Scientist: The target is a Limosilactobacillus glycosyltransferase, possibly just one domain: MKNKSYPPFSVLMSVYKNEKAQYLDASLKSIENQSIIPNEIVLVEDGPLTKDLYRVIDTHKNRFSENFKIVALNKNQGLGNALRIGTKYVSTNWIARMDTDDIAAPNRFELQLREIKKSTIGSYRRPSR

The starting binder is a nanobody, numbered sequentially: QVQLVESGGGLVQAGGSLRLSCAASESIFSAVLMGWFRQAPGPEREFVATIRSGVGSTYYRNSVKGRFTISRDNAKNTVYLQMNNMKPEDTAVYYCAANNDGDLANADDYAYWGQGTQVTVSS

The two are predicted to dock like this:
């Protein structure tokens, strides 16, 4: 495993009331166990949620503290709109989108960031005069 | 026009208890979030606690969890902050605030604010 400095990145997620709390919990744990930890998680509550979903969200928020942003919406707006709103709260230049029922392989973010870093380092972007 | 009114602040000894009240207009009380922030000397208002409308799910700043309890009384359009086992570092002006959409812990997303009530905890 190479030790390299990677750009800071954020994980963006949206959850609505029909999501199963156990799926959300497993998804968040998979992010927390990544080889490269995100600088922040932005989770959009896309309308009112169930008590079990709030319990999972608040448990993980307590673990990540200031690195976990919860964006509450007063009504369900659908996945696309919820994620669009959530991007306003992202504080890094790089976003990893993650579904709330998805489980990320342990090195998923490292591999994604390695590809971005290779492209940025190997690119020549001199402005033309 | 005053839409959020805090009361119940004052002086309390360390280890003591105090209850803050926030009376709200009906339209503001129906907001998605009502919460408490505090400001000690310095530039920033610090998140303390928030309560979601509907099921009444609550969220707390870690340093007050287990000591402070936020609650709401829908009949009186009032939110409370019960502060137990108070410490000198809890000394601040406490503000009631309301938010329709946004980051539940970010003061910049709260649209409505009370005037604040001073809480002082002496050692």
């Amino acid at each position: 495993m190479k030790n390299k400095s990677y750009p800071p990145f954020s994980v963006l997620m949206s959850v609505y009331k029909n999501e199963k709390a156990q799926y959300l919990d497993a998804s968040l744990k998979s992010i927390e166990n990544q080889s490269i930890i995100p600088n922040e998680i932005v989770l959009v509550e896309d309308g009112p949620l169930t008590k079990d979903l709030y319990r999972v969200i608040d448990t993980h928020k307590n673990r990540f503290s200031e690195n976990f942003k919860i964006v509450a919406l007063n009504k369900n707006q659908g996945l696309g709109n919820a994620l669009r709103i959530g991007t306003k709260y992202v504080s890094t230049n790089w976003i990893a989108r993650m579904d709330t029922d998805d489980i990320a392989a342990p090195n998923r973010f490292e591999l994604q960031l390695r590809e971005i870093k290779k492209s940025t380092i190997g690119s020549y972007r001199r402005p033309s005069r | 026009q005053v839409q959020l009114v805090e009361s119940g602040g004052g002086l309390v000894q360390a280890g003591g208890s105090l209850r803050l009240s926030c009376a709200a207009s009906e339209s503001i009380f129906s907001a998605v979030l009502m919460g408490w922030f505090r400001q000690a000397p310095g530039p920033e208002r610090e998140f303390v606690a928030t309560i979601r409308s509907g099921v009444g799910s609550t969220y707390y700043r870690n340093s007050v969890k287990g000591r402070f309890t936020i609650s709401r009384d829908n009949a009186k359009n009032t939110v409370y902050l019960q502060m137990n086992n108070m410490k000198p570092e809890d000394t601040a002006v406490y503000y009631c605030a309301a938010n329709n959409d946004g980051d539940l812990a970010n003061a910049d997303d709260y649209a409505y604010w009370g005037q604040g009530t001073q809480v002082t905890v002496s050692s």

Where does it sit?

Colleague: Its CDR3 runs along the target strand from Ile70 to Leu73 and reaches target Asn74 and Tyr89. CDR1 also touches Asn74, while CDR2 meets target Glu45 and the helix bearing Tyr54 and Asp58. Every structure and binding outcome here is computed, not measured.

Scientist: What is expected of the first candidate, T58W with D109I?

Colleague: Binding is likely much impaired. In CDR3, Asp109 hydrogen-bonds to target Tyr89, which isoleucine only grazes, and binder Asp101 also loses its bond to target Asn74. The new CDR2 tryptophan adds little. The lost bonds may explain the drop.

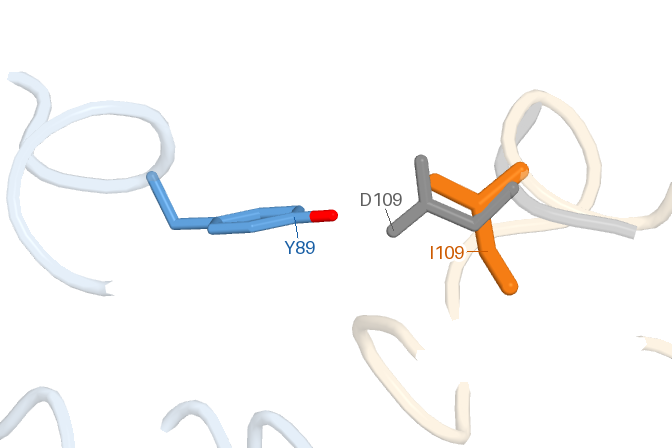
D109I beside target Tyr89, with the old side chain gray, the new orange and target residues blue. These views use one predicted model apiece and draw its polar contacts as dashes; the text counts only contacts that most of the models share.

Scientist: Are T58D, Y59F and D101F likely to make it stickier?

Colleague: No, likely far less sticky, with no reliable pose. Binder Tyr59 loses its hydroxyl near target Asp58, an acid arrives next door, and a bulky ring replaces Asp101 against target Leu73. Any could be responsible.

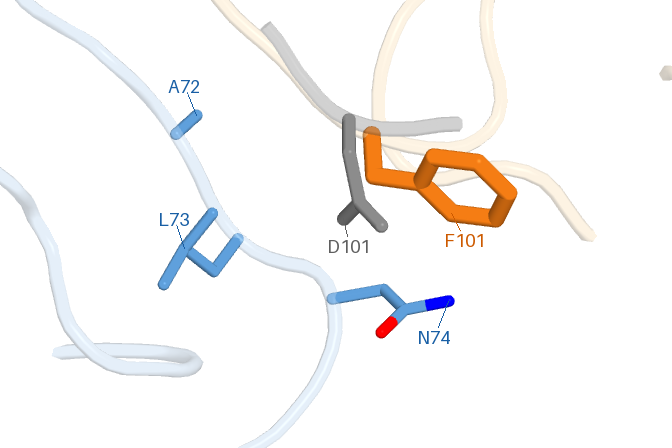
D101F overlaid on the earlier pose, near target Leu73 and Asn74.

Scientist: Would it bind better or worse after D101N alone?

Colleague: Better, by prediction, so this becomes the template. Asparagine keeps the packing on target Leu73 and the hydrogen bond to Asn74's backbone. The contacts don't explain the gain; perhaps this spot prefers a neutral group.

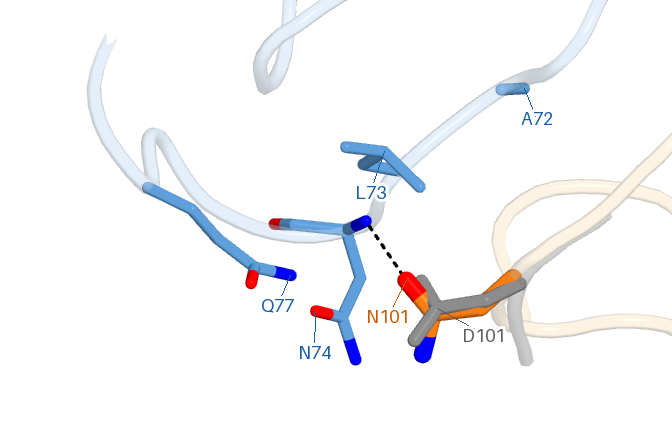
D101N with target Ala72, Leu73 and Asn74.

Scientist: Which binds more tightly, the template or a candidate with N100L, N101Y and L104W?

Colleague: The template, by a wide predicted margin; the candidate finds no dependable pose. Binder residues 100 and 104 pair backbone to backbone with target Asn74 and Ile70, and bulkier side chains may disturb that pairing.

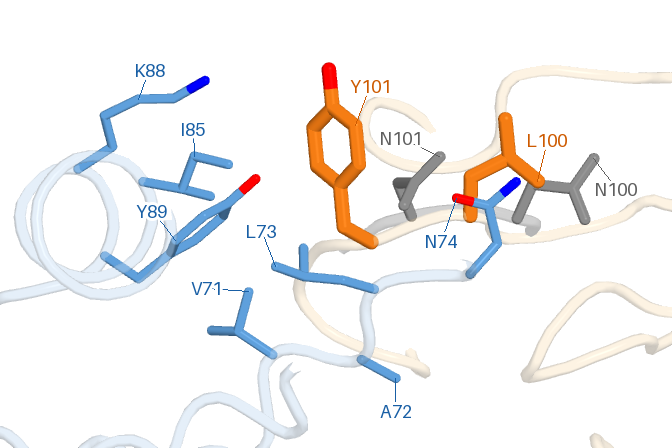
N101Y and N100L near target Leu73, Asn74 and Tyr89.

Scientist: Do Y59H and N106R reinforce the interaction?

Colleague: No, they likely undermine it. Binder Tyr59 hydrogen-bonds to target Asp58 and packs against it, Lys61 and Ile70; the shorter histidine keeps only Lys61. Binder residue 106 merely brushes target Tyr89 either way, so position 59 is the likelier cause.

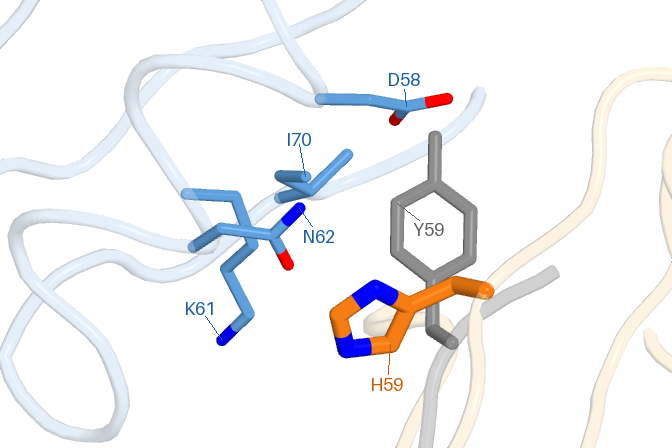
Y59H with target Asp58, Lys61 and Ile70.

Scientist: Does V55G improve affinity?

Colleague: No, predicted affinity drops. Val55 in CDR2 rests on target Lys51 and Tyr54, while glycine makes no lasting contact. A new salt bridge from binder Arg52 to target Asp58 apparently cannot compensate.

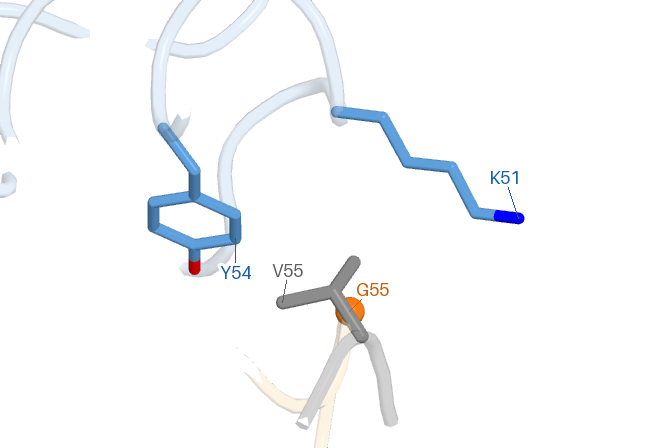
V55G beside target Lys51 and Tyr54.

Scientist: What is the outlook for V32Y with R52N?

Colleague: Binding is likely improved, and both enter the template. In CDR1, Val32 touches only target Asn74; tyrosine also covers Pro48 and Leu73 and hydrogen-bonds to Tyr54. Binder Asn52 trades arginine's salt bridge with target Glu45 for a hydrogen bond to Tyr54, and binder Tyr59 switches its bond from target Asp58 to Glu45. Either substitution could contribute.

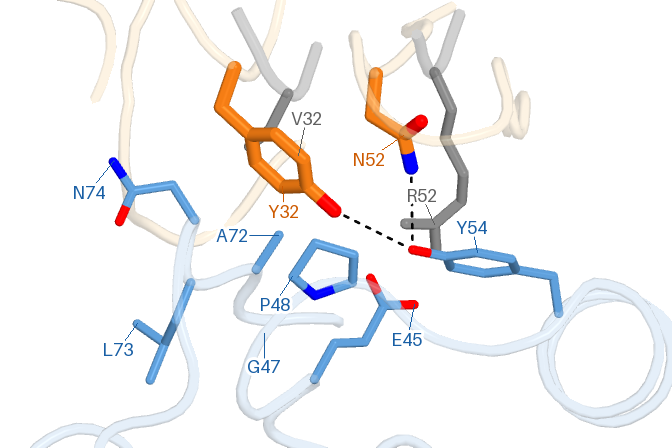
V32Y and R52N among target Glu45, Pro48, Tyr54 and Asn74.

Scientist: Would N101I and L104Y make it stickier?

Colleague: No, likely much less sticky, and the pose becomes uncertain. Isoleucine lacks binder Asn101's polar group beside target Asn74, and tyrosine may be too large against target Ile70.

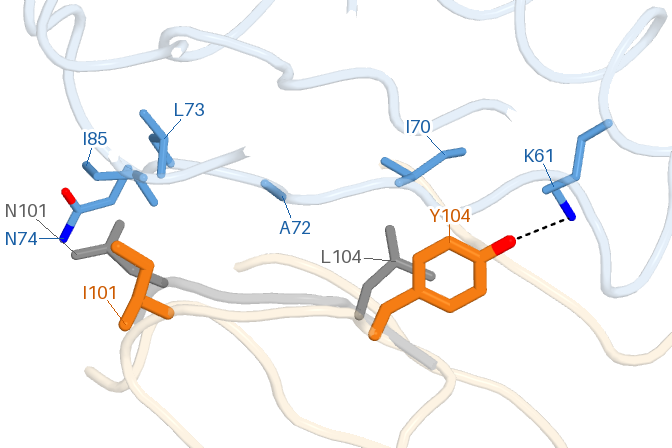
N101I and L104Y near target Ile70, Leu73 and Asn74.

Scientist: Better or worse after S57G, D103L and L104I?

Colleague: Better, in the prediction, and all three carry forward. Binder Asp103 packs only on target Tyr89, whereas leucine also reaches Lys69 and Ile70. Binder Ile104 keeps the backbone bond to target Ile70 and adds packing on Ala72. Closer hydrophobic packing plausibly outweighs the contact that binder residues 55 and 57 lose with target Tyr54.

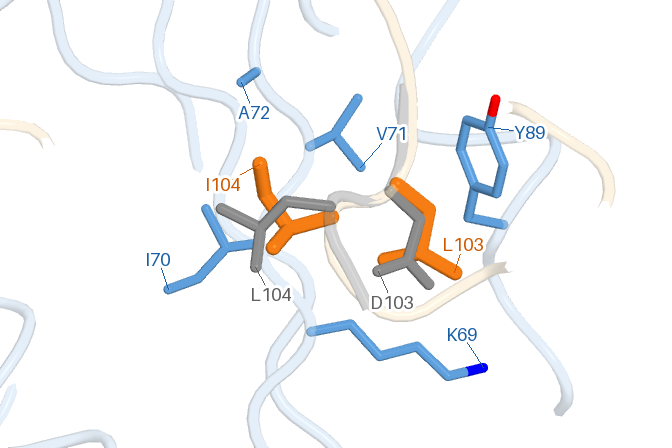
D103L and L104I with target Lys69, Ile70, Ala72 and Tyr89.

Scientist: Compare the template with Y32A, N101D and L103D together. Which binds tighter?

Colleague: The template is expected to. Binder Ala32 touches target Ala72 and Asn74 but gives up Pro48 and Leu73. Binder Asp103 retains only target Tyr89, while Asp101 keeps the same contacts. Extra CDR2 packing on target Tyr54 seems insufficient to offset the losses.

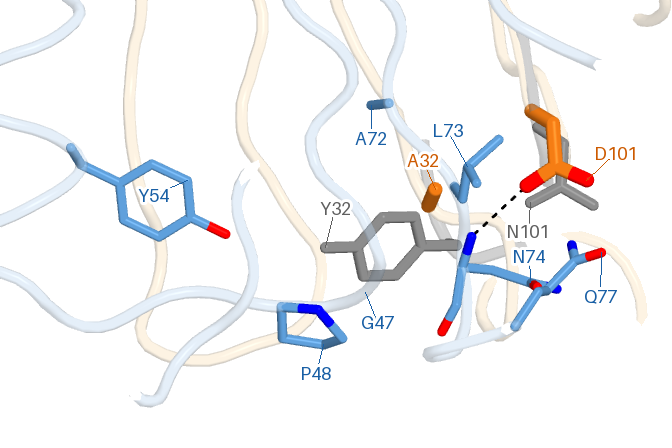
Y32A and N101D near target Pro48, Leu73 and Asn74.

Scientist: Is the interaction reinforced by L33F?

Colleague: No, likely weakened. Both side chains at this CDR1 position pack on target Ala72, but with phenylalanine, binder Ile104 no longer does. The ring may crowd out its neighbor.

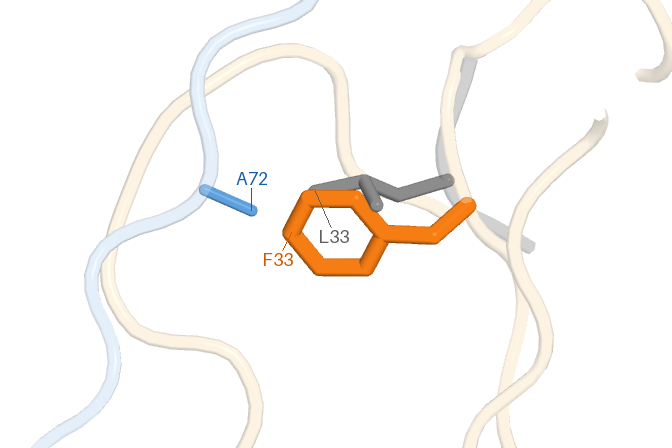
L33F beside target Ala72.

Scientist: Does affinity rise with N52R?

Colleague: No, it is predicted to fall. Arginine restores the salt bridge to target Glu45, but packs on Tyr54 instead of hydrogen-bonding to it, and binder Tyr59 loses its hold on Glu45. In this template, asparagine seems to suit the shared site better.

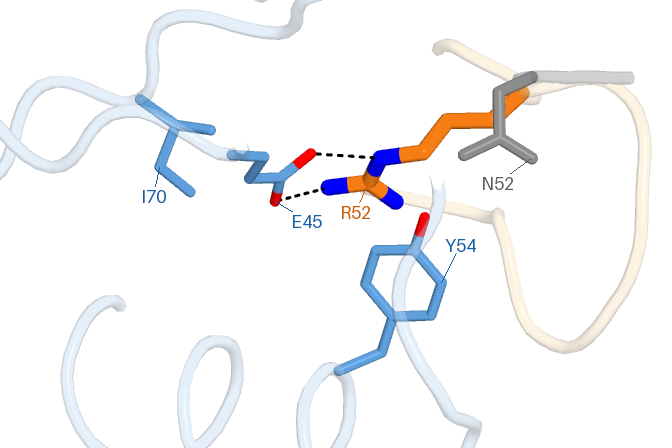
N52R with target Glu45, Tyr54 and Ile70.

Scientist: What should we expect from Y32K, G57V and D109N?

Colleague: Likely severely impaired binding, with no settled pose. The binder loses its ring over target Pro48 and its charge beside target Tyr89, and gains bulk near target Tyr54. Their effects can't be separated.

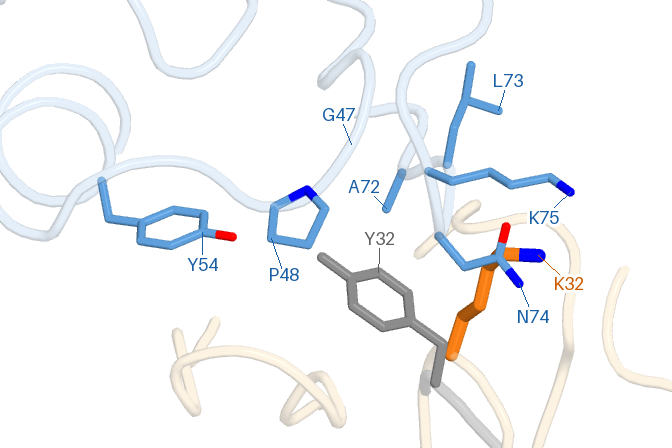
Y32K overlaid on the earlier pose, near target Pro48, Leu73 and Asn74.

Scientist: Is a candidate with V55L, G57I and G102P stickier?

Colleague: No, likely far less so, and it cannot be placed reliably. Binder Gly102 pairs with target Ala72's backbone, and proline, lacking an amide hydrogen, could disrupt that. The larger CDR2 residues might also crowd the target helix.

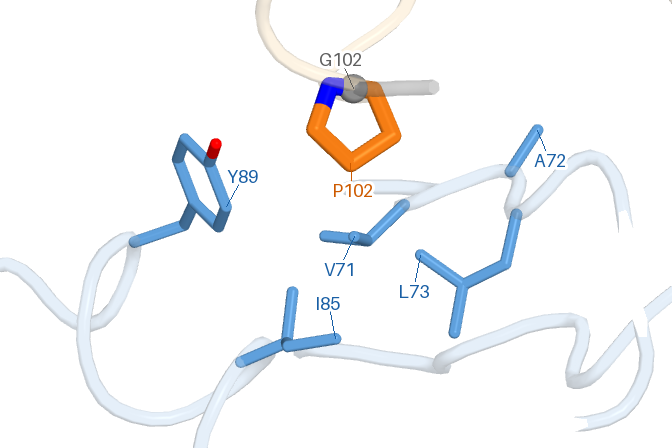
G102P near target Val71, Ala72 and Leu73.

Scientist: Would N52D, G56M and G102S leave it better or worse?

Colleague: Much worse, the prediction suggests, with no trustworthy pose. Binder Asp52 would bring negative charge near target Glu45. Replacing the glycines also adds side chains beside target Lys51 and Ala72, where room may be scarce.

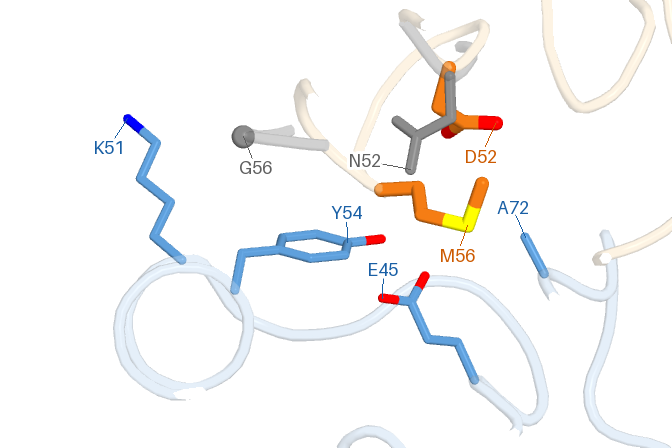
G56M and N52D overlaid on the earlier pose, near target Glu45, Lys51 and Tyr54.

Scientist: And Y32V against the template, which binds tighter?

Colleague: The template, by far, as modelled; valine leaves no convincing pose. This isolates binder Tyr32, whose spread over target Pro48, Leu73 and Asn74 appears important. Yet valine holds a pose in the starting design, as does alanine in a related candidate, so lost packing can't fully explain the size of the drop.

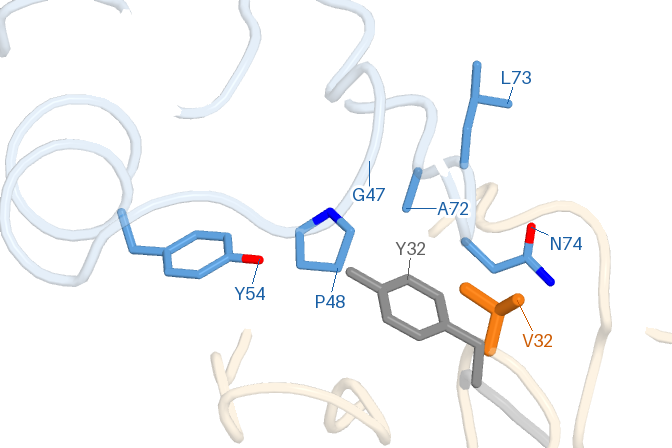
Y32V overlaid on the earlier pose, near target Pro48, Leu73 and Asn74.

Scientist: Which design is best overall?

Colleague: The one with V32Y, R52N, S57G, D101N, D103L and L104I, predicted to bind far better than the start, with a confidently modelled interface: QVQLVESGGGLVQAGGSLRLSCAASESIFSAYLMGWFRQAPGPEREFVATINSGVGGTYYRNSVKGRFTISRDNAKNTVYLQMNNMKPEDTAVYYCAANNNGLIANADDYAYWGQGTQVTVSS

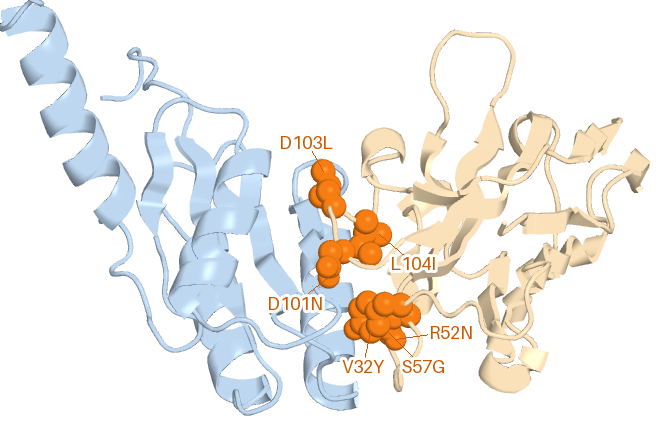
The final complex, with the target pale blue, the binder pale orange and side chains that differ from the start as orange spheres.

Scientist: So what does this target want from a binder?

Colleague: The predictions favor a CDR3 paired backbone to backbone with target Ile70 and Ala72, with neutral Asn101, Gly102, aliphatic side chains at 103 and 104, and Asp109 bonding to target Tyr89. In CDR1, they favor Tyr32 across target Pro48, Leu73 and Asn74, and leucine over phenylalanine at 33. In CDR2, they favor Asn52 bonding to target Tyr54, Val55 against target Lys51, and Tyr59 reaching target Glu45.

They disfavor shrinking binder residues 32 or 55, and restoring Arg52 despite its salt bridge. Bulky residues at binder position 101, aromatics at 104 and replacements for Gly102 or Asp109 also look risky, though that evidence comes only from combined substitutions.